# Tuning a minibinder against a DUF695 protein

The target is a DUF695 domain-containing protein from Flavobacteriaceae: MGGFTNLIYFKEYLSAESTNRIKKTIESHGEFELEGELDYELEVEYKEEKYTFRIYYSDANDDGDFDSESKAEFLKKIGYVPNCYIGFMTWTNEKYGQKFISELMLEILEIESGLVDFSSAIDPELTENKEKIKKFVSEVGGEIIELEYETGNDRIWFTHLADKKFLRNWIGHKKFYIPK

The starting design is a 67-residue helical minibinder: MIEYLERLRWKPLGPFVLFLHKHGKASDFFGEENNDLVKEFVEKANAVSSESEKRRLAKEFWEKVQS

Predicted starting complex, target first:
């Protein structure tokens, strides 16, 4: 099973123009139900399969789930704290669904610069070895950043944040997947 | 199933549970033994308008699932 959430972080709040362009991009892909501003349930047909996504916007400065520890790690590794983000949820781990959501994220990154959070480490060989993982992702190209986080069991995990160039290269990679 | 949910550092867990429940997918993630806990969470979350209260209810739900 692959990733159930992915994020795009933005350094600055989205302008009204960027917001409108992102909304039109999302809405162009299929049937949608609007839950609020930049808050969708989206159903798409891709390669004759249907996929359902929840897409939502969050003001990172008014979001209890983006806590002080997360902000500190982001600041340490990136050099700023994002003002907002767009999140993507799904329940499916199908390859075409992963490819669709990755392509949608790339389309959004053409509108407004940001960083993708894959919500876990990209490790297609399941090595669980930081040096092997680092070598693999460095060969994809673009920028990739490790963010550490703790879960409720005091375990330390990390995720990969990536720029547009990495995402574009990754979508085209023969080992492409979205990690969980 | 529980293992990868343990990796989620932030999400809106509440909205994710609501999304799964709306589409009949919650038992696939949390197990049928937790269906009553999911139902309880959904009812309570839908009864409040405060996002901070929904987050508290989601935390409470998750703690019960893990116990």

The site spans several target strands and their neighboring loops. It offers a nonpolar patch around M89 and W91, an acidic cluster of E33, E35 and E41, an acidic loop from D62 to D65, and an aromatic flank with Y149 and W157.

All structures and binding effects here are computed, not measured in a lab. Each mutant is compared with the baseline, the best design up to that point.

## Mutant 1: F19I and L20V

Problem: What do smaller, branched side chains do in the binder's helix 2?

Solution: With F19I and L20V, computed binding goes down sharply. Binder F19 nestles among target E41, T52, F53, R54, M89, T90 and W91, while L20 only grazes W91. Losing the ring is a plausible cause, but the mutant cannot be placed reliably, so its contacts are unknown.

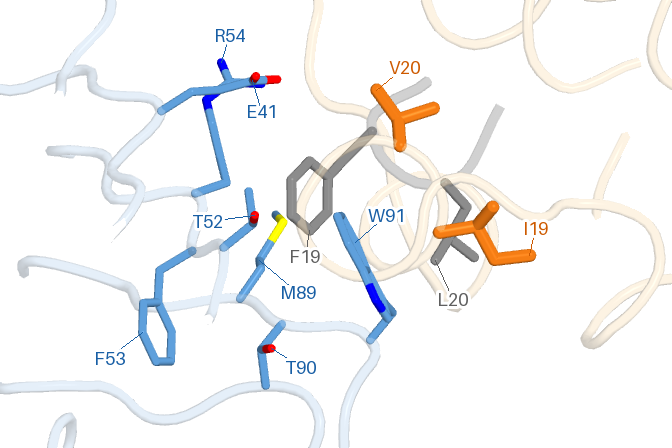
F19I and L20V are overlaid on the earlier pose, with old side chains gray, new ones orange and target residues, including R54, M89 and W91, blue. Dashes in these pictures mark polar contacts in a single prediction; the discussion ignores those that don't recur across predictions.

## Mutant 2: F19L and F29Y

Problem: What if two phenylalanines become leucine and tyrosine?

Solution: F19L with F29Y comes out far behind in the prediction. Leucine keeps target E41, R54 and W91 but loses T52, F53, M89 and T90. Binder Y29 adds hydrogen bonds to the backbone of target G2, G3 and W91, which apparently do not compensate.

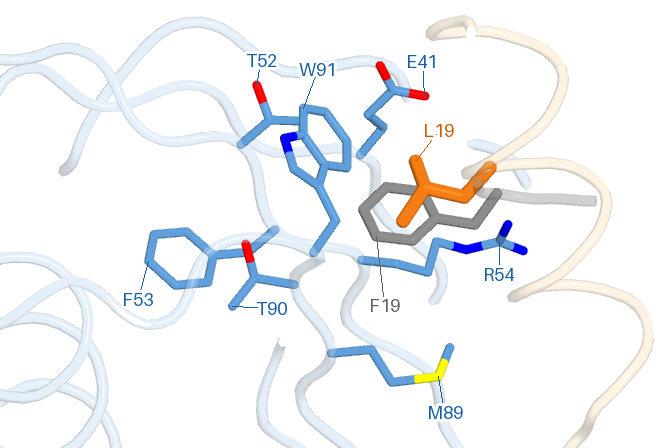
F19L is shown with target E41, R54, M89 and W91.

## Mutant 3: F19K and H23Y

Problem: How does helix 2 take a lysine and a tyrosine?

Solution: Computed binding goes down steeply with F19K and H23Y. No dependable pose emerges. The changes may put a charge where the ring was buried and disrupt binder H23's hydrogen bond to target E41.

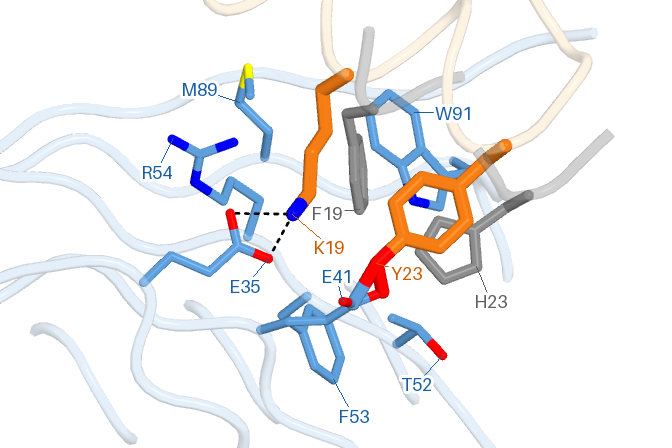
F19K and H23Y appear with target E41, R54 and W91.

## Mutant 4: W10L and F19L

Problem: Can leucines stand in for two aromatic residues?

Solution: W10L with F19L comes out behind in the prediction. Binder W10 rests against target L7, D65, F66 and S70, whereas L10 finds no lasting partner. L19 again reaches only target E41, R54 and W91. Both leucines cover less surface, which may explain the loss.

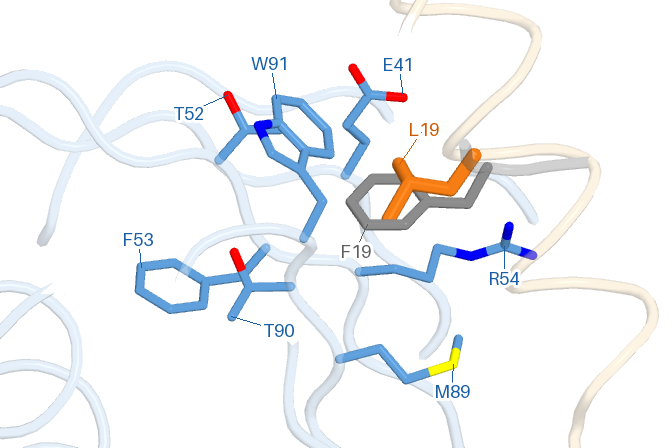
F19L is drawn among target T52, F53, R54 and W91.

## Mutant 5: R7K and P15N

Problem: What follows from swapping one basic residue for another and replacing a helical proline?

Solution: R7K with P15N comes out ahead in the prediction, and both changes enter the baseline. K7 retains arginine's backbone hydrogen bond to target Y149 and its contact with W157, adding hydrogen bonds to S120 and the K180 backbone. Where proline only brushes target R54 and M89, N15 settles against Y56 and M89.

Binder Y4 also gains a hydrogen bond to target T5, and binder E6 a salt bridge to target R155, though some packing elsewhere is lost. Removing proline may help helix 2 settle, but neither change is tested alone.

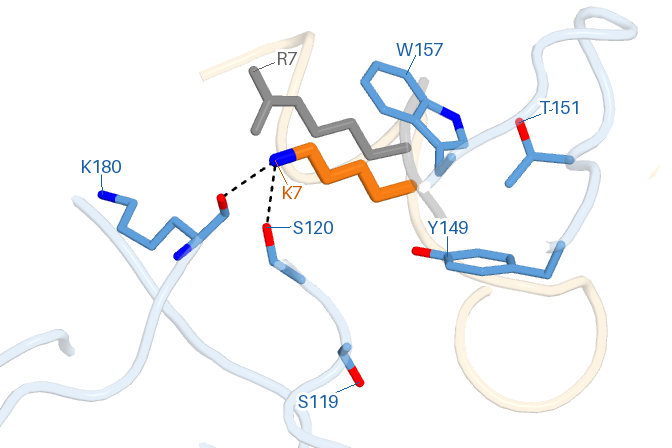
R7K is shown with target S120, Y149, W157 and K180.

## Mutant 6: Y4N and K7L

Problem: How does helix 1 respond to losing a ring and a charge?

Solution: Computed binding goes down heavily with Y4N and K7L. Binder Y4 lies against target G3 and F4 and hydrogen-bonds to T5 and the F4 backbone; the shorter asparagine merely skims target M1. Leucine holds on to target Y149 and W157, but its side chain cannot hydrogen-bond to S120 or K180.

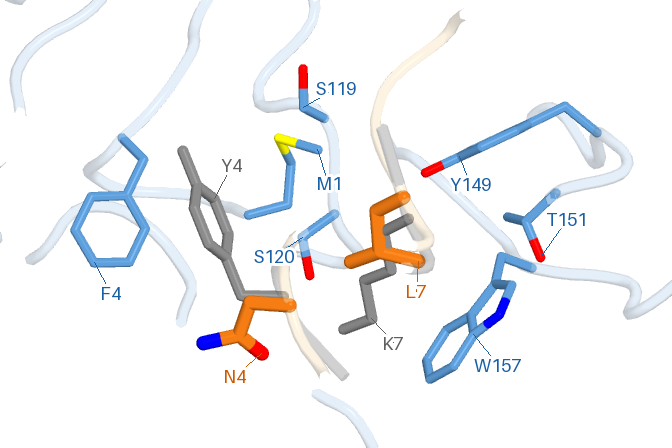
K7L and Y4N appear with target M1, F4, S120 and W157.

## Mutant 7: P12W and K22N

Problem: What happens with more bulk at position 12 and no charge at 22?

Solution: P12W with K22N lands far behind in the prediction. Tryptophan turns proline's glancing contacts into packing against target T5, L7, Y56, Y85, G87 and M89. Asparagine, however, gives up lysine's salt bridges to target E33, E35 and E41. That loss may outweigh the added surface, or the large ring may carry its own cost.

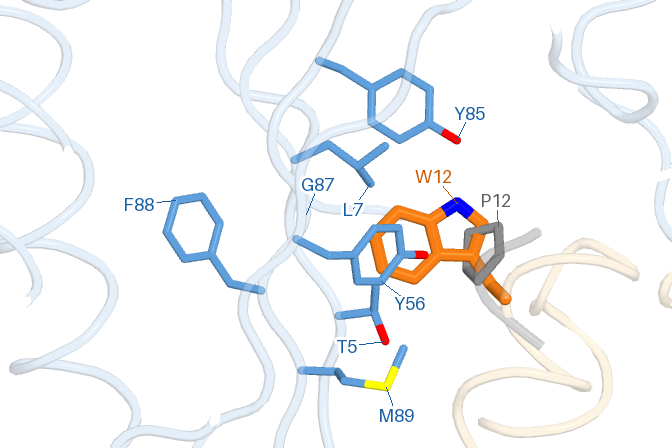
P12W is drawn with target T5, L7, Y56, Y85 and M89.

## Mutant 8: R9H and K25Y

Problem: Can rings replace two long, basic side chains?

Solution: R9H and K25Y send computed binding far down. Histidine keeps arginine's contact with target Y149 but loses D65, an acidic residue suited to a positive neighbor. Tyrosine stays on target W91 and adds M1. Backbone hydrogen bonds from binder E6 and W10 also vanish, suggesting a wider loosening.

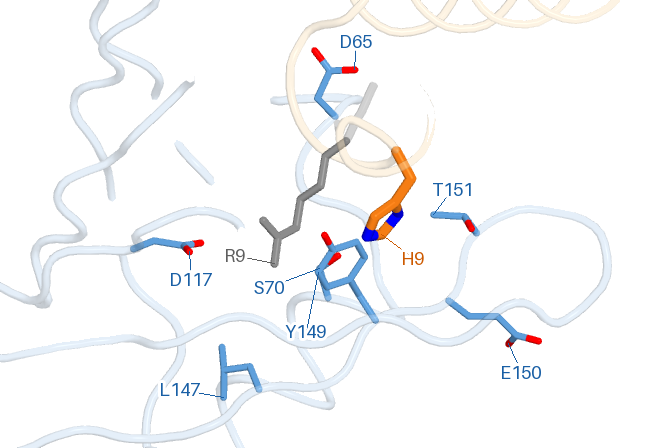
R9H is shown with target D65, D117 and Y149.

## Mutant 9: E3R and K22R

Problem: What do two new arginines bring?

Solution: The prediction puts E3R with K22R far behind. R22 preserves the salt bridges to target E33, E35 and E41, while R3 loses glutamate's contact with target W157. The charge reversal is the likelier cause, though these modest contact differences do not explain so large a drop.

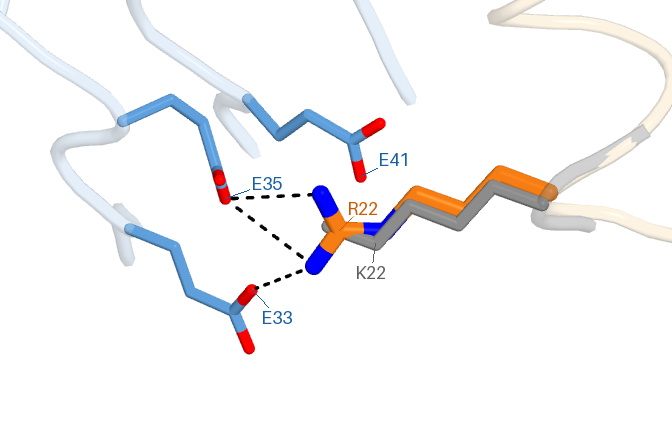
K22R appears beside target E33, E35 and E41.

## Mutant 10: K7M and F16W

Problem: How do a neutral chain at position 7 and a larger ring at 16 fare?

Solution: Computed binding goes down sharply with K7M and F16W, and the binder shifts. Methionine touches target Y149 but makes none of lysine's hydrogen bonds. W16 adds target T90 to the existing M89 contact, while binder Y4 leaves target G3, F4 and T5. Helix 1 appears to lose its seating.

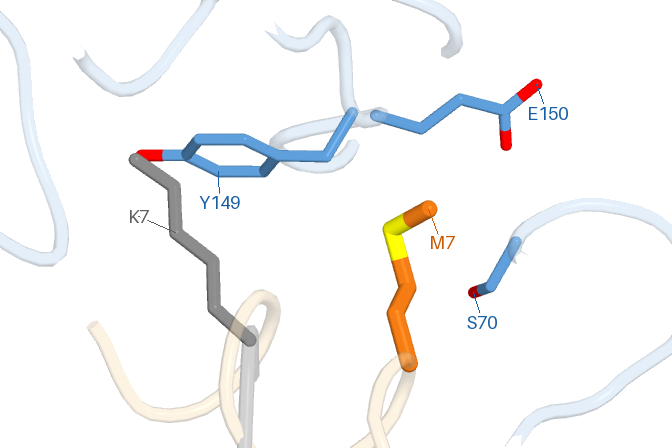
K7M is shown with target S70, Y149 and E150, with the old binder overlaid on the new pose.

## Mutant 11: E3L and K11E

Problem: What if a negative charge leaves position 3 and another arrives at 11?

Solution: E3L with K11E comes out far behind in the prediction. L3 loses touch with target W157. Binder K11 lies against target Y56 and D63 and makes a backbone hydrogen bond to D65, whereas E11 only grazes D65, F66 and S70. Repulsion from the acidic loop is a reasonable inference, though both changes could contribute.

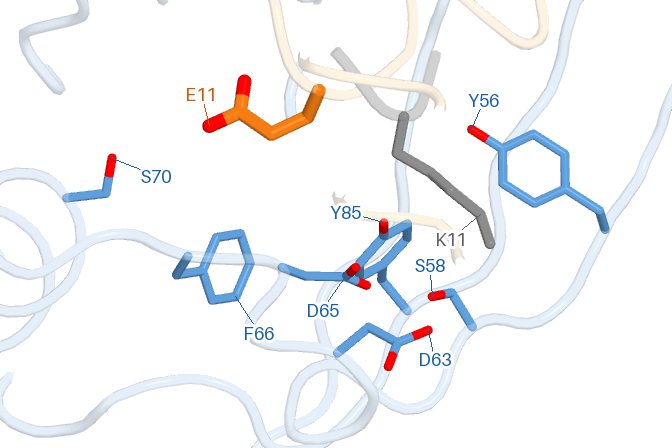
K11E is drawn with target Y56, D63 and D65.

## Mutant 12: E51M and R55K

Problem: Do methionine and lysine suit helix 5, opposite the target's acidic loop?

Solution: With E51M and R55K, computed binding goes down a long way. Position 51 sheds its negative charge but also most of its contact with target D62. K55 keeps the hydrogen bond to the target's G64 backbone, yet loses arginine's packing there and its salt bridge to D65. Arginine's longer, broader tip may be what reaches both partners.

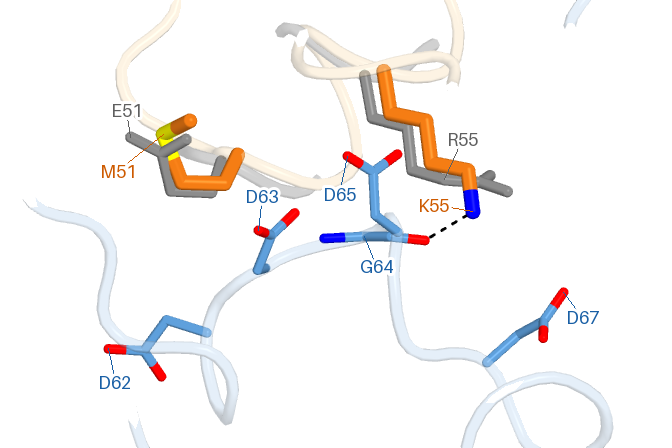
R55K and E51M appear with target D62, G64 and D65.

## Mutant 13: L18I and A45V

Problem: What do conservative nonpolar changes in helices 2 and 4 do?

Solution: Computed binding goes up with L18I and A45V, and both join the baseline. Neither original residue touches the target consistently; afterward, I18 just brushes target R54 and V45 remains out of contact. Elsewhere, binder N15 gains packing and a backbone hydrogen bond with target R54, and binder Y4 meets target K180. The benefit may be indirect, with altered packing inside the binder adjusting how its helices sit.

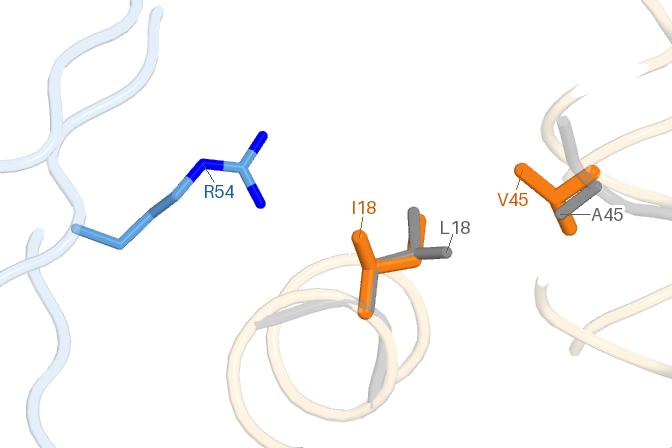
L18I and A45V are shown with target R54.

## Mutant 14: E6S and F16W

Problem: How does tryptophan at position 16 behave alongside serine at 6?

Solution: E6S with F16W falls far behind in the prediction. Serine loses glutamate's salt bridge to target R155 and its backbone hydrogen bonds to T151 and W157. Tryptophan spreads from target M89 onto G3, F4, T90 and W91, but binder N15 lets go of target R54. The extra packing seemingly cannot replace those polar links.

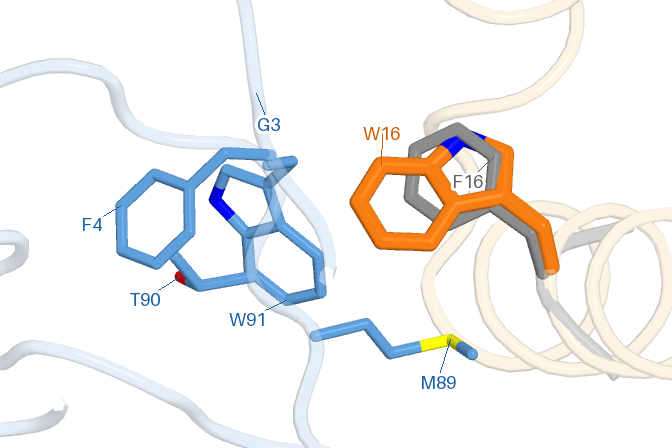
F16W is drawn with target G3, F4, M89, T90 and W91.

## Mutant 15: R9M and R55K

Problem: What happens when two arginines become methionine and lysine?

Solution: Computed binding goes down with R9M and R55K, and the pose moves. Methionine trades arginine's hydrogen bond to target Y9 and contact with Y149 for packing against Y9, F66 and Y85, while keeping D65. K55 disengages from target G64 and D65, which again suggests that charge alone is insufficient there.

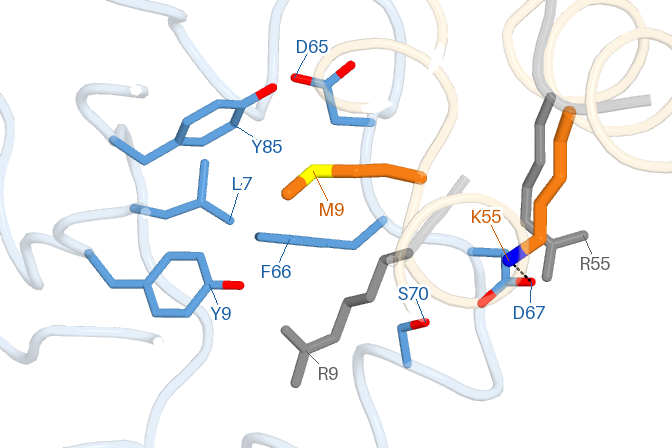
R9M and R55K appear with target Y9, D65, F66 and Y85, with the old binder overlaid on the new pose.

## Mutant 16: N15L and H23V

Problem: Does a more hydrophobic helix 2 suit this surface?

Solution: N15L with H23V comes out behind in the prediction. Leucine retains target Y56 and M89 but loses the packing and backbone hydrogen bond with R54. Valine cannot reproduce histidine's hydrogen bond to target E41 and scarcely reaches W91. The charged rim of the patch seems to prefer polar partners.

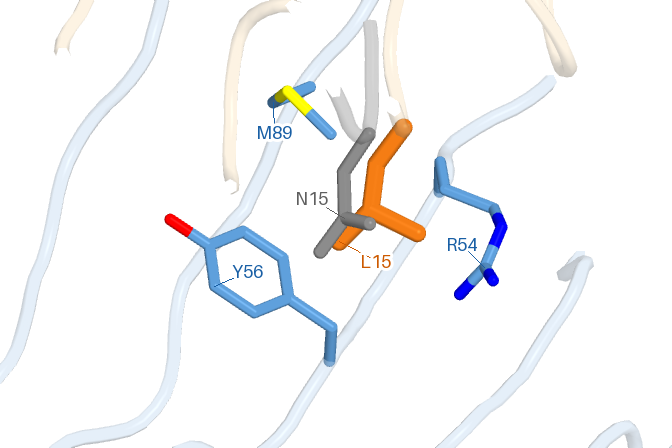
N15L is shown with target R54, Y56 and M89.

## Mutant 17: K7R and F29M

Problem: What if arginine returns to position 7 while methionine takes position 29?

Solution: K7R and F29M drive computed binding far down. Arginine matches lysine's contacts with target S120, Y149, W157 and K180. Methionine loses the ring's contacts with target G2 and W91 and touches M1 instead, while binder E6 loses its backbone hydrogen bonds to target T151 and W157. The missing ring is a likely contributor, though arginine could also disturb its neighbor.

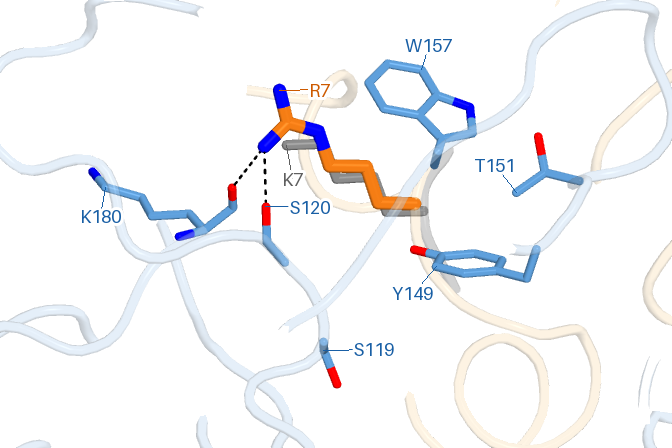
K7R appears with target S120, Y149, W157 and K180.

## The final design: R7K, P15N, L18I and A45V

Mutant 13 is the best overall and comes out far ahead of the starting design in the prediction, with a confidently modelled interface.

Its sequence is: MIEYLEKLRWKPLGNFVIFLHKHGKASDFFGEENNDLVKEFVEKVNAVSSESEKRRLAKEFWEKVQS

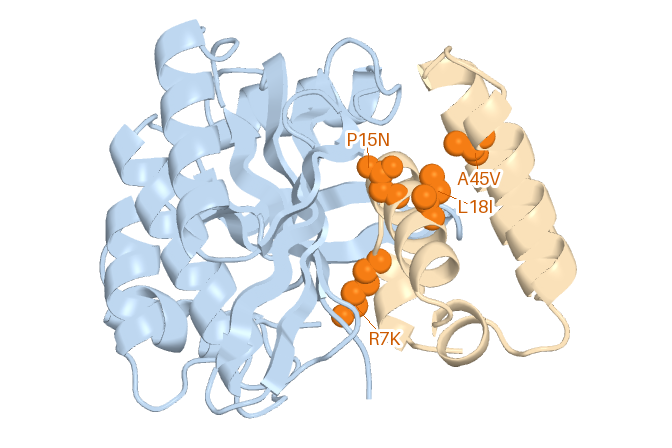
The final complex shows the target in pale blue and the binder in pale orange, with side chains that differ from the start as orange spheres.

## What this target wants

Because the changes come in pairs, preferences at single positions are inferences. At the center, the predictions favor aromatic rings: binder F19 among target R54, M89 and W91, supported by binder F16 and F29. Around them, they favor polar partners, with binder N15 by target R54, H23 by target E41, and a positive side chain at 22 facing the glutamate cluster.

On the flanks, the predictions favor binder Y4 against the target's N-terminal stretch, E6 paired with target R155, and a hydrogen-bonding K7 near target S120. The target's acidic loop is best matched by binder R9, K11 and R55, with bulky W10 alongside. Binder I18 and V45 are favored together despite little direct contact.

The predictions argue against shrinking or charging position 19, making position 7 nonpolar, placing an acid at 11, or exchanging R55 for lysine. They also discourage trading salt bridges and hydrogen bonds for bulk: tryptophans at 12 and 16 touch more of the target, yet each mutant carrying one also loses polar links and comes out far behind.